Biochemist: The target is a DUF6894 domain-containing protein from Sphingomonadaceae, and the binder is a nanobody. Residues are numbered sequentially along each chain as shown.
Target: MTRYHLNLFNDTDILDEEGQDFPNIAAAVAEAVRSARDIIAEHVLTGRTIHLQHRMEVTDPEGRLLSTVRFGDVVRFEQ
Starting nanobody: EVQLVESGGGVVQPGGSLRLSCVASRIVPRLLIVAWYRQTPGNQRDWLATIVTRFIRKYADSVKGRFTVSRDNAKNTVYLQMNSLRPEDTALYYCRDDINGYWGQGTLVTVSS

A model of the two together, with the target as the first chain:
Amino acid sequence: MTRYHLNLFNDTDILDEEGQDFPNIAAAVAEAVRSARDIIAEHVLTGRTIHLQHRMEVTDPEGRLLSTVRFGDVVRFEQ
Amino acid sequence: EVQLVESGGGVVQPGGSLRLSCVASRIVPRLLIVAWYRQTPGNQRDWLATIVTRFIRKYADSVKGRFTVSRDNAKNTVYLQMNSLRPEDTALYYCRDDINGYWGQGTLVTVSS
Repeated sequence: MTRYHLNLFNDTDILDEEGQDFPNIAAAVAEAVRSARDIIAEHVLTGRTIHLQHRMEVTDPEGRLLSTVRFGDVVRFEQ
Repeated sequence: EVQLVESGGGVVQPGGSLRLSCVASRIVPRLLIVAWYRQTPGNQRDWLATIVTRFIRKYADSVKGRFTVSRDNAKNTVYLQMNSLRPEDTALYYCRDDINGYWGQGTLVTVSS
């Protein structure tokens, strides 16, 4: 288990101070994707604007950027 | 229609503990991004803590180590556990749903020596 921080960059940037233990980076990224989709789904359910430019960043405990999950990359839209 | 209700406020001695609750009505399907604030008369609301989804949490320096935010998704409820309370923690405490912009009505916490 390794500690990762899942930071939300929206209008009020929320840095994950405590972090969470995951087996590996792929598991941490999967949770970031799940969180982004949860937020998008709630915006859909409540009729709020979906901000595809918002993102989550996965870092190590020293703050090194390991992965970026853009909201626009976790859902697909068809014209 | 009332979207959020805070509860759990009351009168407590210094060093005591209280647990505040923020409960969403059915028109708020899930509390995903919730912030706690407090306000004293004549002042702006001060941000205290935010919880995002399952476990992403951030705290103001003034409450770090004493306050803990958590959630119970089965009850659509977010909590603020307040320990080691001080007289300066006396305030009206609010929760806010940051996705929808809803505020609760507030719950009063009084810490008196």
Every structure and every outcome we discuss is computed from interface scoring; nothing here has been measured at the bench.

Biochemist: The first round carries two substitutions, R54->F in CDR2 and I99->L in CDR3. Is the complex with the target more or less stable with both in place?

Structural biologist: Less stable, according to the prediction, so the starting sequence stays as the template. In the template, R54 forms a salt bridge with the target's E31, although it also sits near R34, a like charge. F54 has no charge to offer and keeps only a marginal contact with E31. L99 rests against the target's helix residues E42 and H43, just as I99 does. Elsewhere, binder Y59 gains contact with E18, while P29 loses E42, L45 and T46. The missing salt bridge is a likely contributor, but the two changes come together, so neither can be blamed alone.

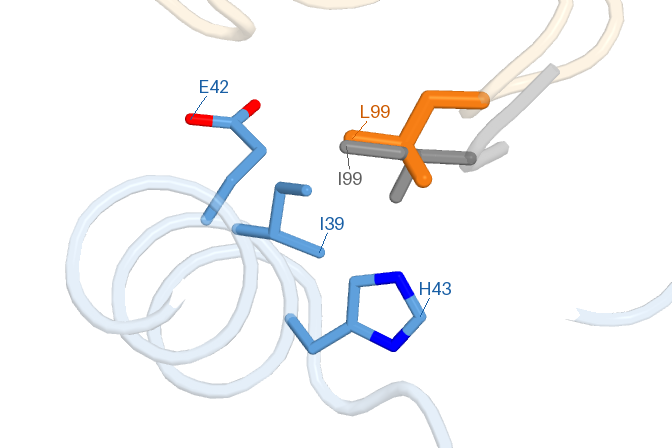
Close-up of I99->L, with the old side chain in gray, the new one in orange and target residues I39, E42 and H43 in blue. Throughout, dashed lines are the polar contacts of just the one model drawn; the discussion ignores those that don't recur across predictions.

Biochemist: Next is a single substitution in CDR2, K58->S. Good or bad for binding?

Structural biologist: Good, by the prediction, and S58 enters the template. K58 lies against the target's E17 without forming a salt bridge, despite the opposite charges. S58 gives up that contact, and its side chain hydrogen-bonds to the backbone of L15 in the same target loop. My inference is that a short polar side chain suits this spot because it can get close to the loop's backbone.

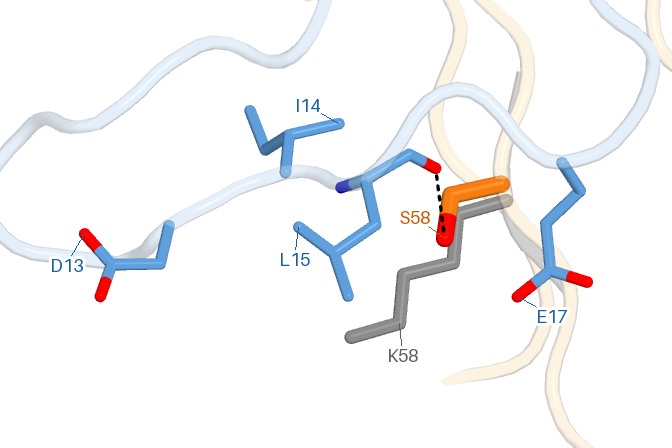
Close-up of K58->S, with target residues D13, I14, L15 and E17.

Biochemist: Then N100->E, in CDR3. Is that variant a stronger binder?

Structural biologist: No, it is predicted to be a weaker one, and N100 stays in the template. N100 hydrogen-bonds through its side chain to the target's T46 and R48, and its backbone makes a further hydrogen bond to R48. E100 keeps the bond to T46 and gains a salt bridge with R48, but that backbone bond disappears. Binder R30 also loses its salt bridge with D38, and P29 its contact with T46. The new charge pair probably doesn't repay what is lost around it.

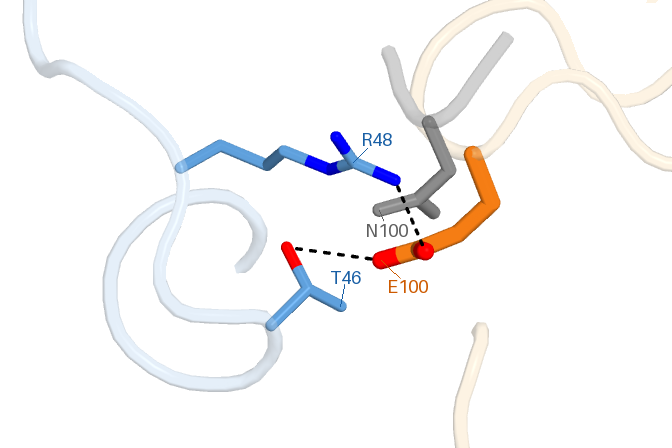
Close-up of N100->E, with target residues T46 and R48.

Biochemist: Back to position 58 for S58->L. Is it an upgrade over the template for binding?

Structural biologist: No, it's a downgrade, and a large one in the computed ranking. S58 remains. L58 packs against the target's I14 and E17, but it can't make the side-chain hydrogen bond to L15's backbone. Binder R57 picks up two hydrogen bonds, from its backbone to D16 and from its side chain to the backbone of G19, yet the design still falls well behind. The likeliest reason is that a greasy side chain leaves the polar groups of this loop unsatisfied.

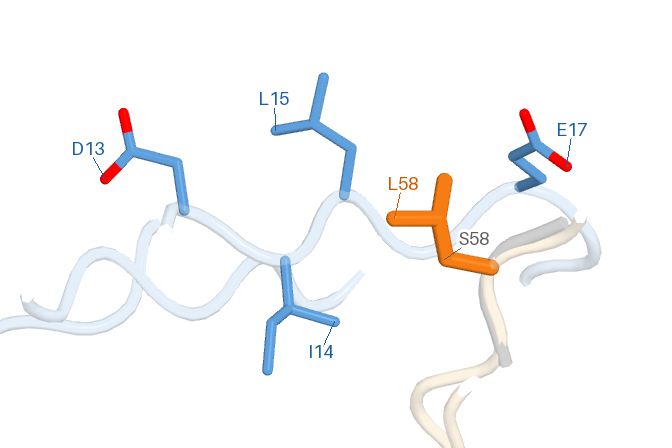
Close-up of S58->L, with target residues D13, I14, L15 and E17.

Biochemist: V28->R puts a positive charge at the start of CDR1. More stable or less?

Structural biologist: About equally stable, as modelled, so the template keeps V28. V28 has no steady contact with the target, whereas R28 forms a salt bridge with E42. In exchange, the side chain of binder R30 loses its hydrogen bond to the backbone of D38, and P29 loses T46. Gain and loss may simply offset each other, with R28 and R30 both close to the same acidic patch.

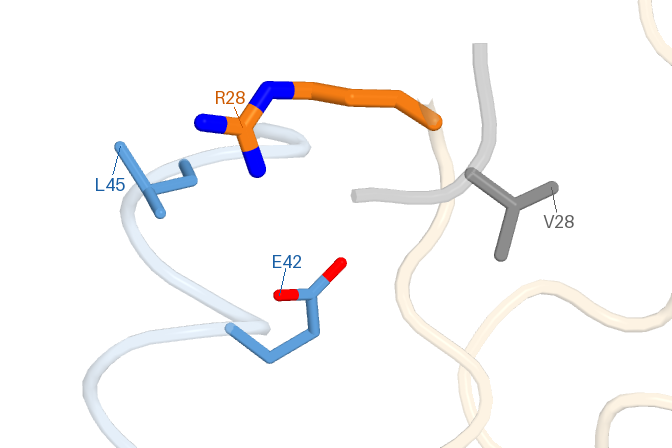
Close-up of V28->R, with target residues E42 and L45.

Biochemist: Now two CDR2 substitutions together, T50->L and F55->M. Good or bad?

Structural biologist: Bad, and by a wide margin in the prediction; the template is unchanged. L50 still packs on the target's I14, as T50 does. M55 even touches more of the target than F55: L6 and F22 in addition to Q20 and E31. The damage shows up elsewhere. S58 loses its hydrogen bond to L15's backbone, N100 its bond to T46, and I33 its packing on I39. Extra greasy contact seems a poor trade for those polar bonds, though the pair doesn't tell us which substitution disturbs them.

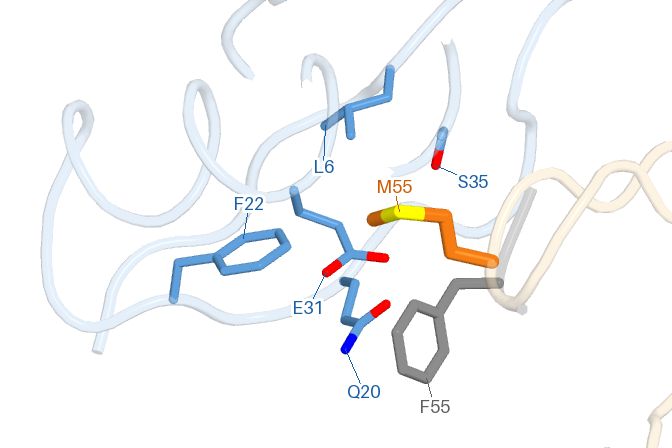
Close-up of F55->M, with target residues L6, Q20, F22, E31 and S35.

Biochemist: Another pair: V28->I in CDR1 and I56->T in CDR2. Does that make a stronger binder?

Structural biologist: Yes, stronger by the prediction, and both substitutions join the template. I28 has no steady target contact, just like V28. At position 56, isoleucine packs on L6 and D16, while T56 keeps D16 and adds a side-chain hydrogen bond to L6's backbone. R57 now hydrogen-bonds to D16 through its backbone and to G19's backbone through its side chain, and N100 gains a bond to E42. P29 loses T46. The contacts point towards T56, since a hydroxyl can reach a strand's backbone where isoleucine cannot, but the pair was never separated, so the credit stays shared.

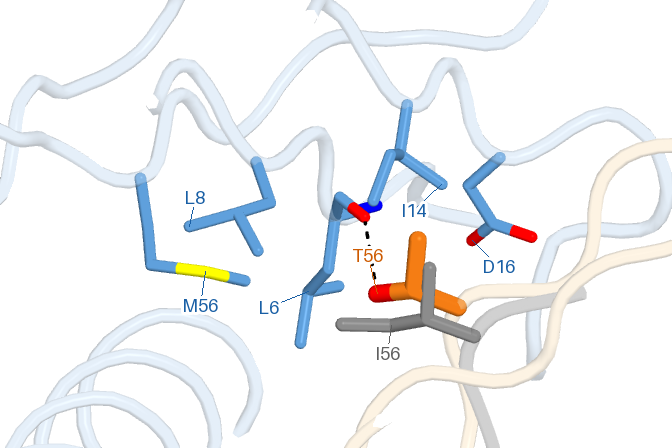
Close-up of I56->T, with target residues L6, L8, I14, D16 and M56.

Biochemist: The following round has T56->I, which restores the earlier residue, alongside S58->R. Upgrade over the template?

Structural biologist: No, a downgrade, and the predicted drop is large. T56 and S58 both stay. I56 packs on L6 and D16 but loses the hydrogen bond to L6's backbone. In the current template S58 bonds to L15's backbone and also to E17; R58 merely lies against E17. R57 loses its bonds to D16 and G19, and Y59 its bond to E18, while P29 regains E42, L45 and T46. Losing so many polar bonds along one loop plausibly explains the fall, with the blame shared between the two.

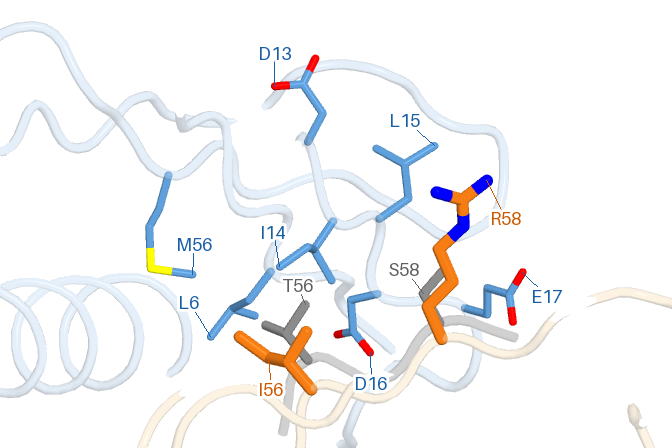
Close-up of T56->I and S58->R, with target residues L6, D13, I14, L15, D16, E17 and M56.

Biochemist: P29->E in CDR1, combined with S58->L. More or less stable?

Structural biologist: Much less stable, as computed, and the template stands. Here the model doesn't settle on a reliable placement for the binder, so there are no new contacts to interpret. In the template P29 has only a marginal contact with E42. A glutamate there would bring negative charge towards a negative residue, and S58->L already fares badly by itself, but the contacts can't divide the blame.

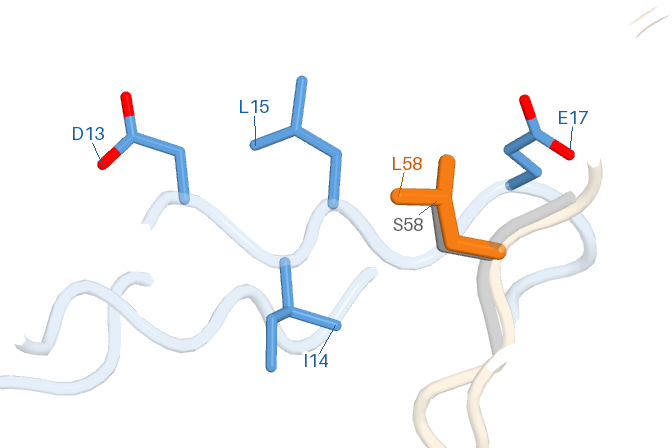
Close-up of S58->L, with target residues D13, I14, L15 and E17.

Biochemist: T53->L in CDR2 with I99->N in CDR3. Good or bad for binding?

Structural biologist: Bad, again with a large predicted loss, so neither is carried forward. T53 hydrogen-bonds to the target's S35 and packs on S35 and I39. L53 touches S35 and D38 but has no hydrogen bond to give. I99 packs on E42 and H43; N99 instead bonds to H43 with its side chain and to R48 with its backbone. Meanwhile I33 loses I39 and N100 loses its bond to E42. One reading is that polarity is removed where it is used and added where a greasy side chain fits, but the two effects aren't separated.

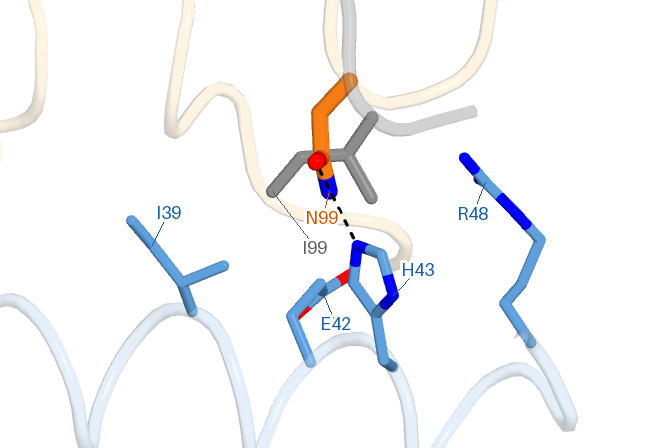
Close-up of I99->N, with target residues I39, E42, H43 and R48.

Biochemist: R30->E in CDR1 and N100->D in CDR3. A stronger binder?

Structural biologist: No, a weaker one by the prediction, and the template holds. R30 forms a salt bridge with E42, its side chain bonds to D38's backbone, and its own backbone bonds to E42. E30 keeps only a faint contact with E42. D100 gains a salt bridge with R48 but sits near E42 with the same charge, and N100's hydrogen bonds to E42, T46 and R48 are gone. Adding negative charge beside an acidic helix is the probable problem, though the two substitutions can't be told apart.

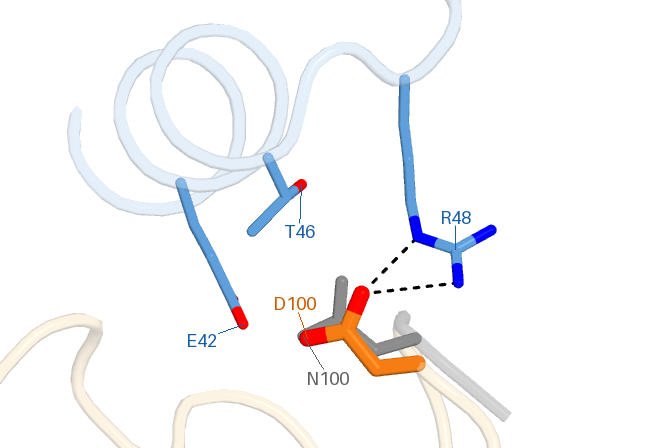
Close-up of N100->D, with target residues E42, T46 and R48.

Biochemist: R30->F tests that CDR1 position by itself. Is it an upgrade?

Structural biologist: No, it's a downgrade in the prediction, so R30 stays. F30 packs on E42 and L45, but the salt bridge with E42 and the hydrogen bonds to D38 and E42 are lost. Binder D97 also ends up near E42, like charge facing like charge, and both I33 and T53 lose I39. An aromatic ring can't neutralize the acids here, which is probably why arginine does better.

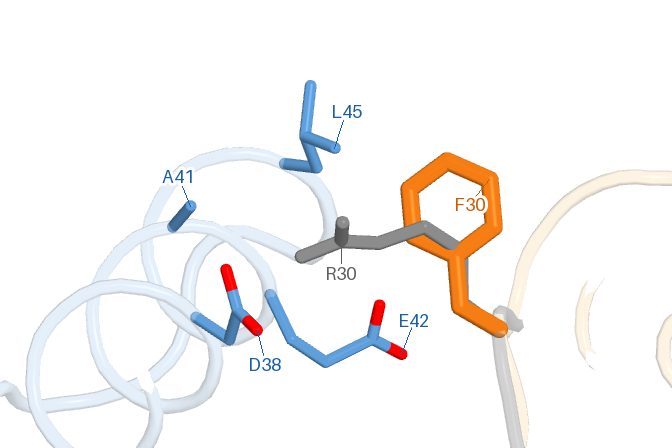
Close-up of R30->F, with target residues D38, A41, E42 and L45.

Biochemist: T56->F, on its own in CDR2. More stable or less?

Structural biologist: Far less stable, by the prediction, and T56 is kept. F56 packs on L6, S35 and M56, so it isn't short of contacts. But it loses the hydrogen bond to L6's backbone and the packing on D16. Its neighbours suffer too: F55 loses F22, and R57 loses its backbone bond to D16 and its packing on E18. The ring is probably too bulky for the space that threonine occupies.

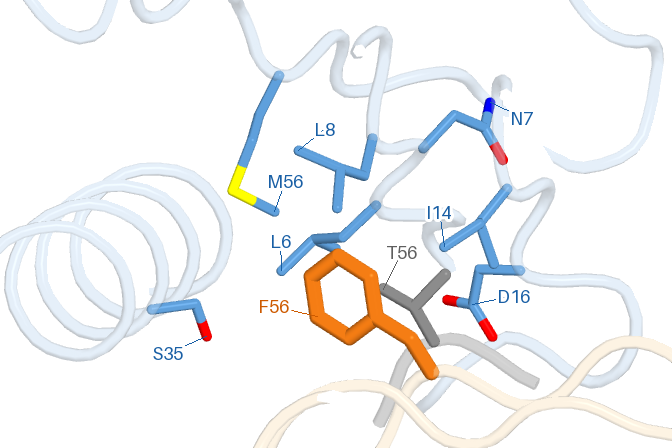
Close-up of T56->F, with target residues L6, N7, L8, I14, D16, S35 and M56.

Biochemist: R57->L, also alone. Good or bad?

Structural biologist: Bad, with a large predicted penalty, so R57 remains. L57 keeps the backbone hydrogen bonds to D16 and E17 and still packs on E18. What goes is the work of the arginine side chain: its salt bridge with E18 and its hydrogen bond to G19's backbone. S58 also loses its bond to E17. The lost charge pairing is the likeliest cause, since the backbone contacts survive.

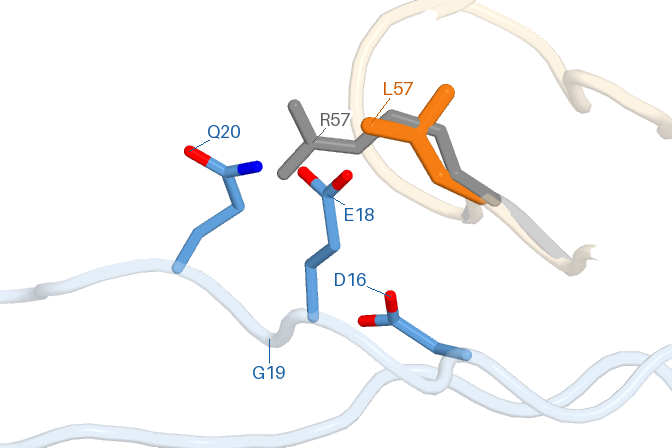
Close-up of R57->L, with target residues D16, E18, G19 and Q20.

Biochemist: R57->Y and S58->Y put two tyrosines side by side. Is this the stronger binder?

Structural biologist: No, it's predicted to be much weaker, and the template is unchanged. The model gives no trustworthy arrangement at the interface, so the contacts can't explain the result. Tyrosine lacks arginine's positive charge and is far bulkier than serine, which may matter at either position.

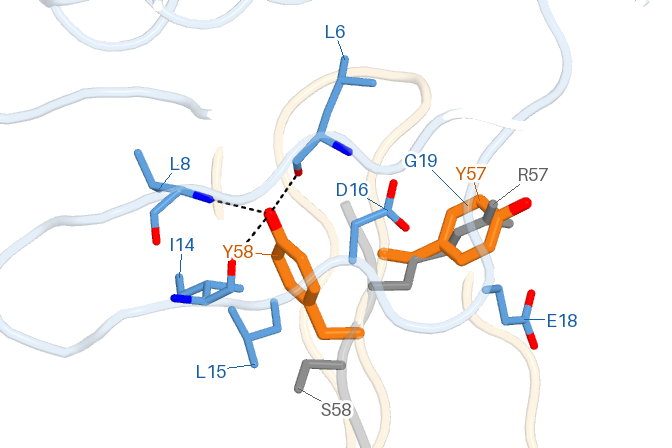
Close-up of R57->Y and S58->Y, with target residues L6, L8, I14, L15, D16, E18 and G19.

Biochemist: And I33->Y, in CDR1. An upgrade over the template?

Structural biologist: No, a downgrade as predicted, so I33 is retained. I33 packs on the target's I39. Y33 turns to L8 and I14 and hydrogen-bonds to T12, and V52 takes up contact with I39. However, S58 loses its bond to E17, and N100 its backbone bond to R48. The larger, more polar side chain probably gains less than its neighbours give up.

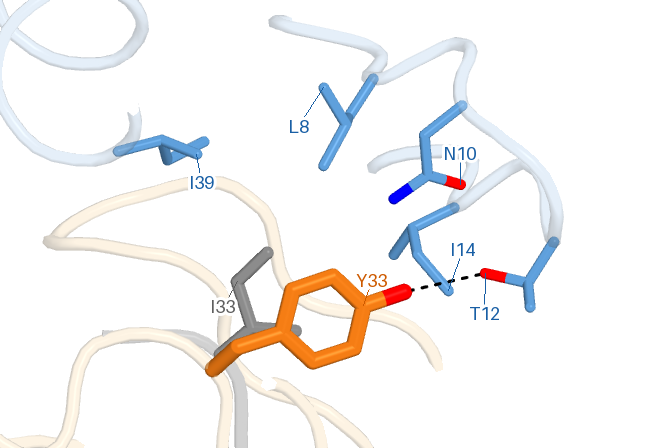
Close-up of I33->Y, with target residues L8, N10, T12, I14 and I39.

Biochemist: So which design ends up on top?

Structural biologist: The template set by V28->I and I56->T, which also carries K58->S. It is predicted to be far better than the starting nanobody, though whether it truly binds is unknown.
Best design: EVQLVESGGGVVQPGGSLRLSCVASRIIPRLLIVAWYRQTPGNQRDWLATIVTRFTRSYADSVKGRFTVSRDNAKNTVYLQMNSLRPEDTALYYCRDDINGYWGQGTLVTVSS

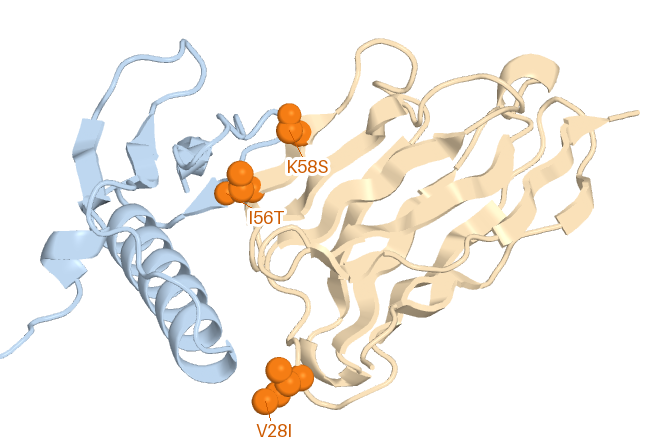
The whole final complex, with the target in pale blue, the binder in pale orange and the side chains that differ from the start as orange spheres.

Biochemist: What does this target want from a binder?

Structural biologist: The predictions favor polar and positive side chains against an acidic surface. R57 should stay arginine, to pair with E18 in the loop and reach G19's backbone. R30 does the same job at the helix, facing D38 and E42; phenylalanine alone is worse there, and so is glutamate in a pair.

Biochemist: And the small residues of CDR2?

Structural biologist: Position 58 favors serine, which bonds to L15's backbone and to E17. Lysine and leucine each do worse alone, and arginine and tyrosine fail in pairs. Position 56 appears to favor threonine, bonded to L6's backbone. Phenylalanine is clearly poor, while the case against isoleucine rests on paired changes. T53's bond to S35 looks worth keeping, with the same caution.

Biochemist: Where do greasy side chains belong?

Structural biologist: At I33, packed on I39, where tyrosine does worse, and probably at I99, beside E42 and H43. In CDR3, N100 is best left neutral: glutamate is worse alone and aspartate in a pair. Position 28 is more forgiving, since arginine changes little.

Biochemist: And what should a designer avoid?

Structural biologist: Adding negative charge near E42, and swapping a hydrogen-bonding side chain for a larger greasy one just to touch more surface. In these predictions, more contact often comes with a worse outcome when the polar bonds to the loop and helix are lost.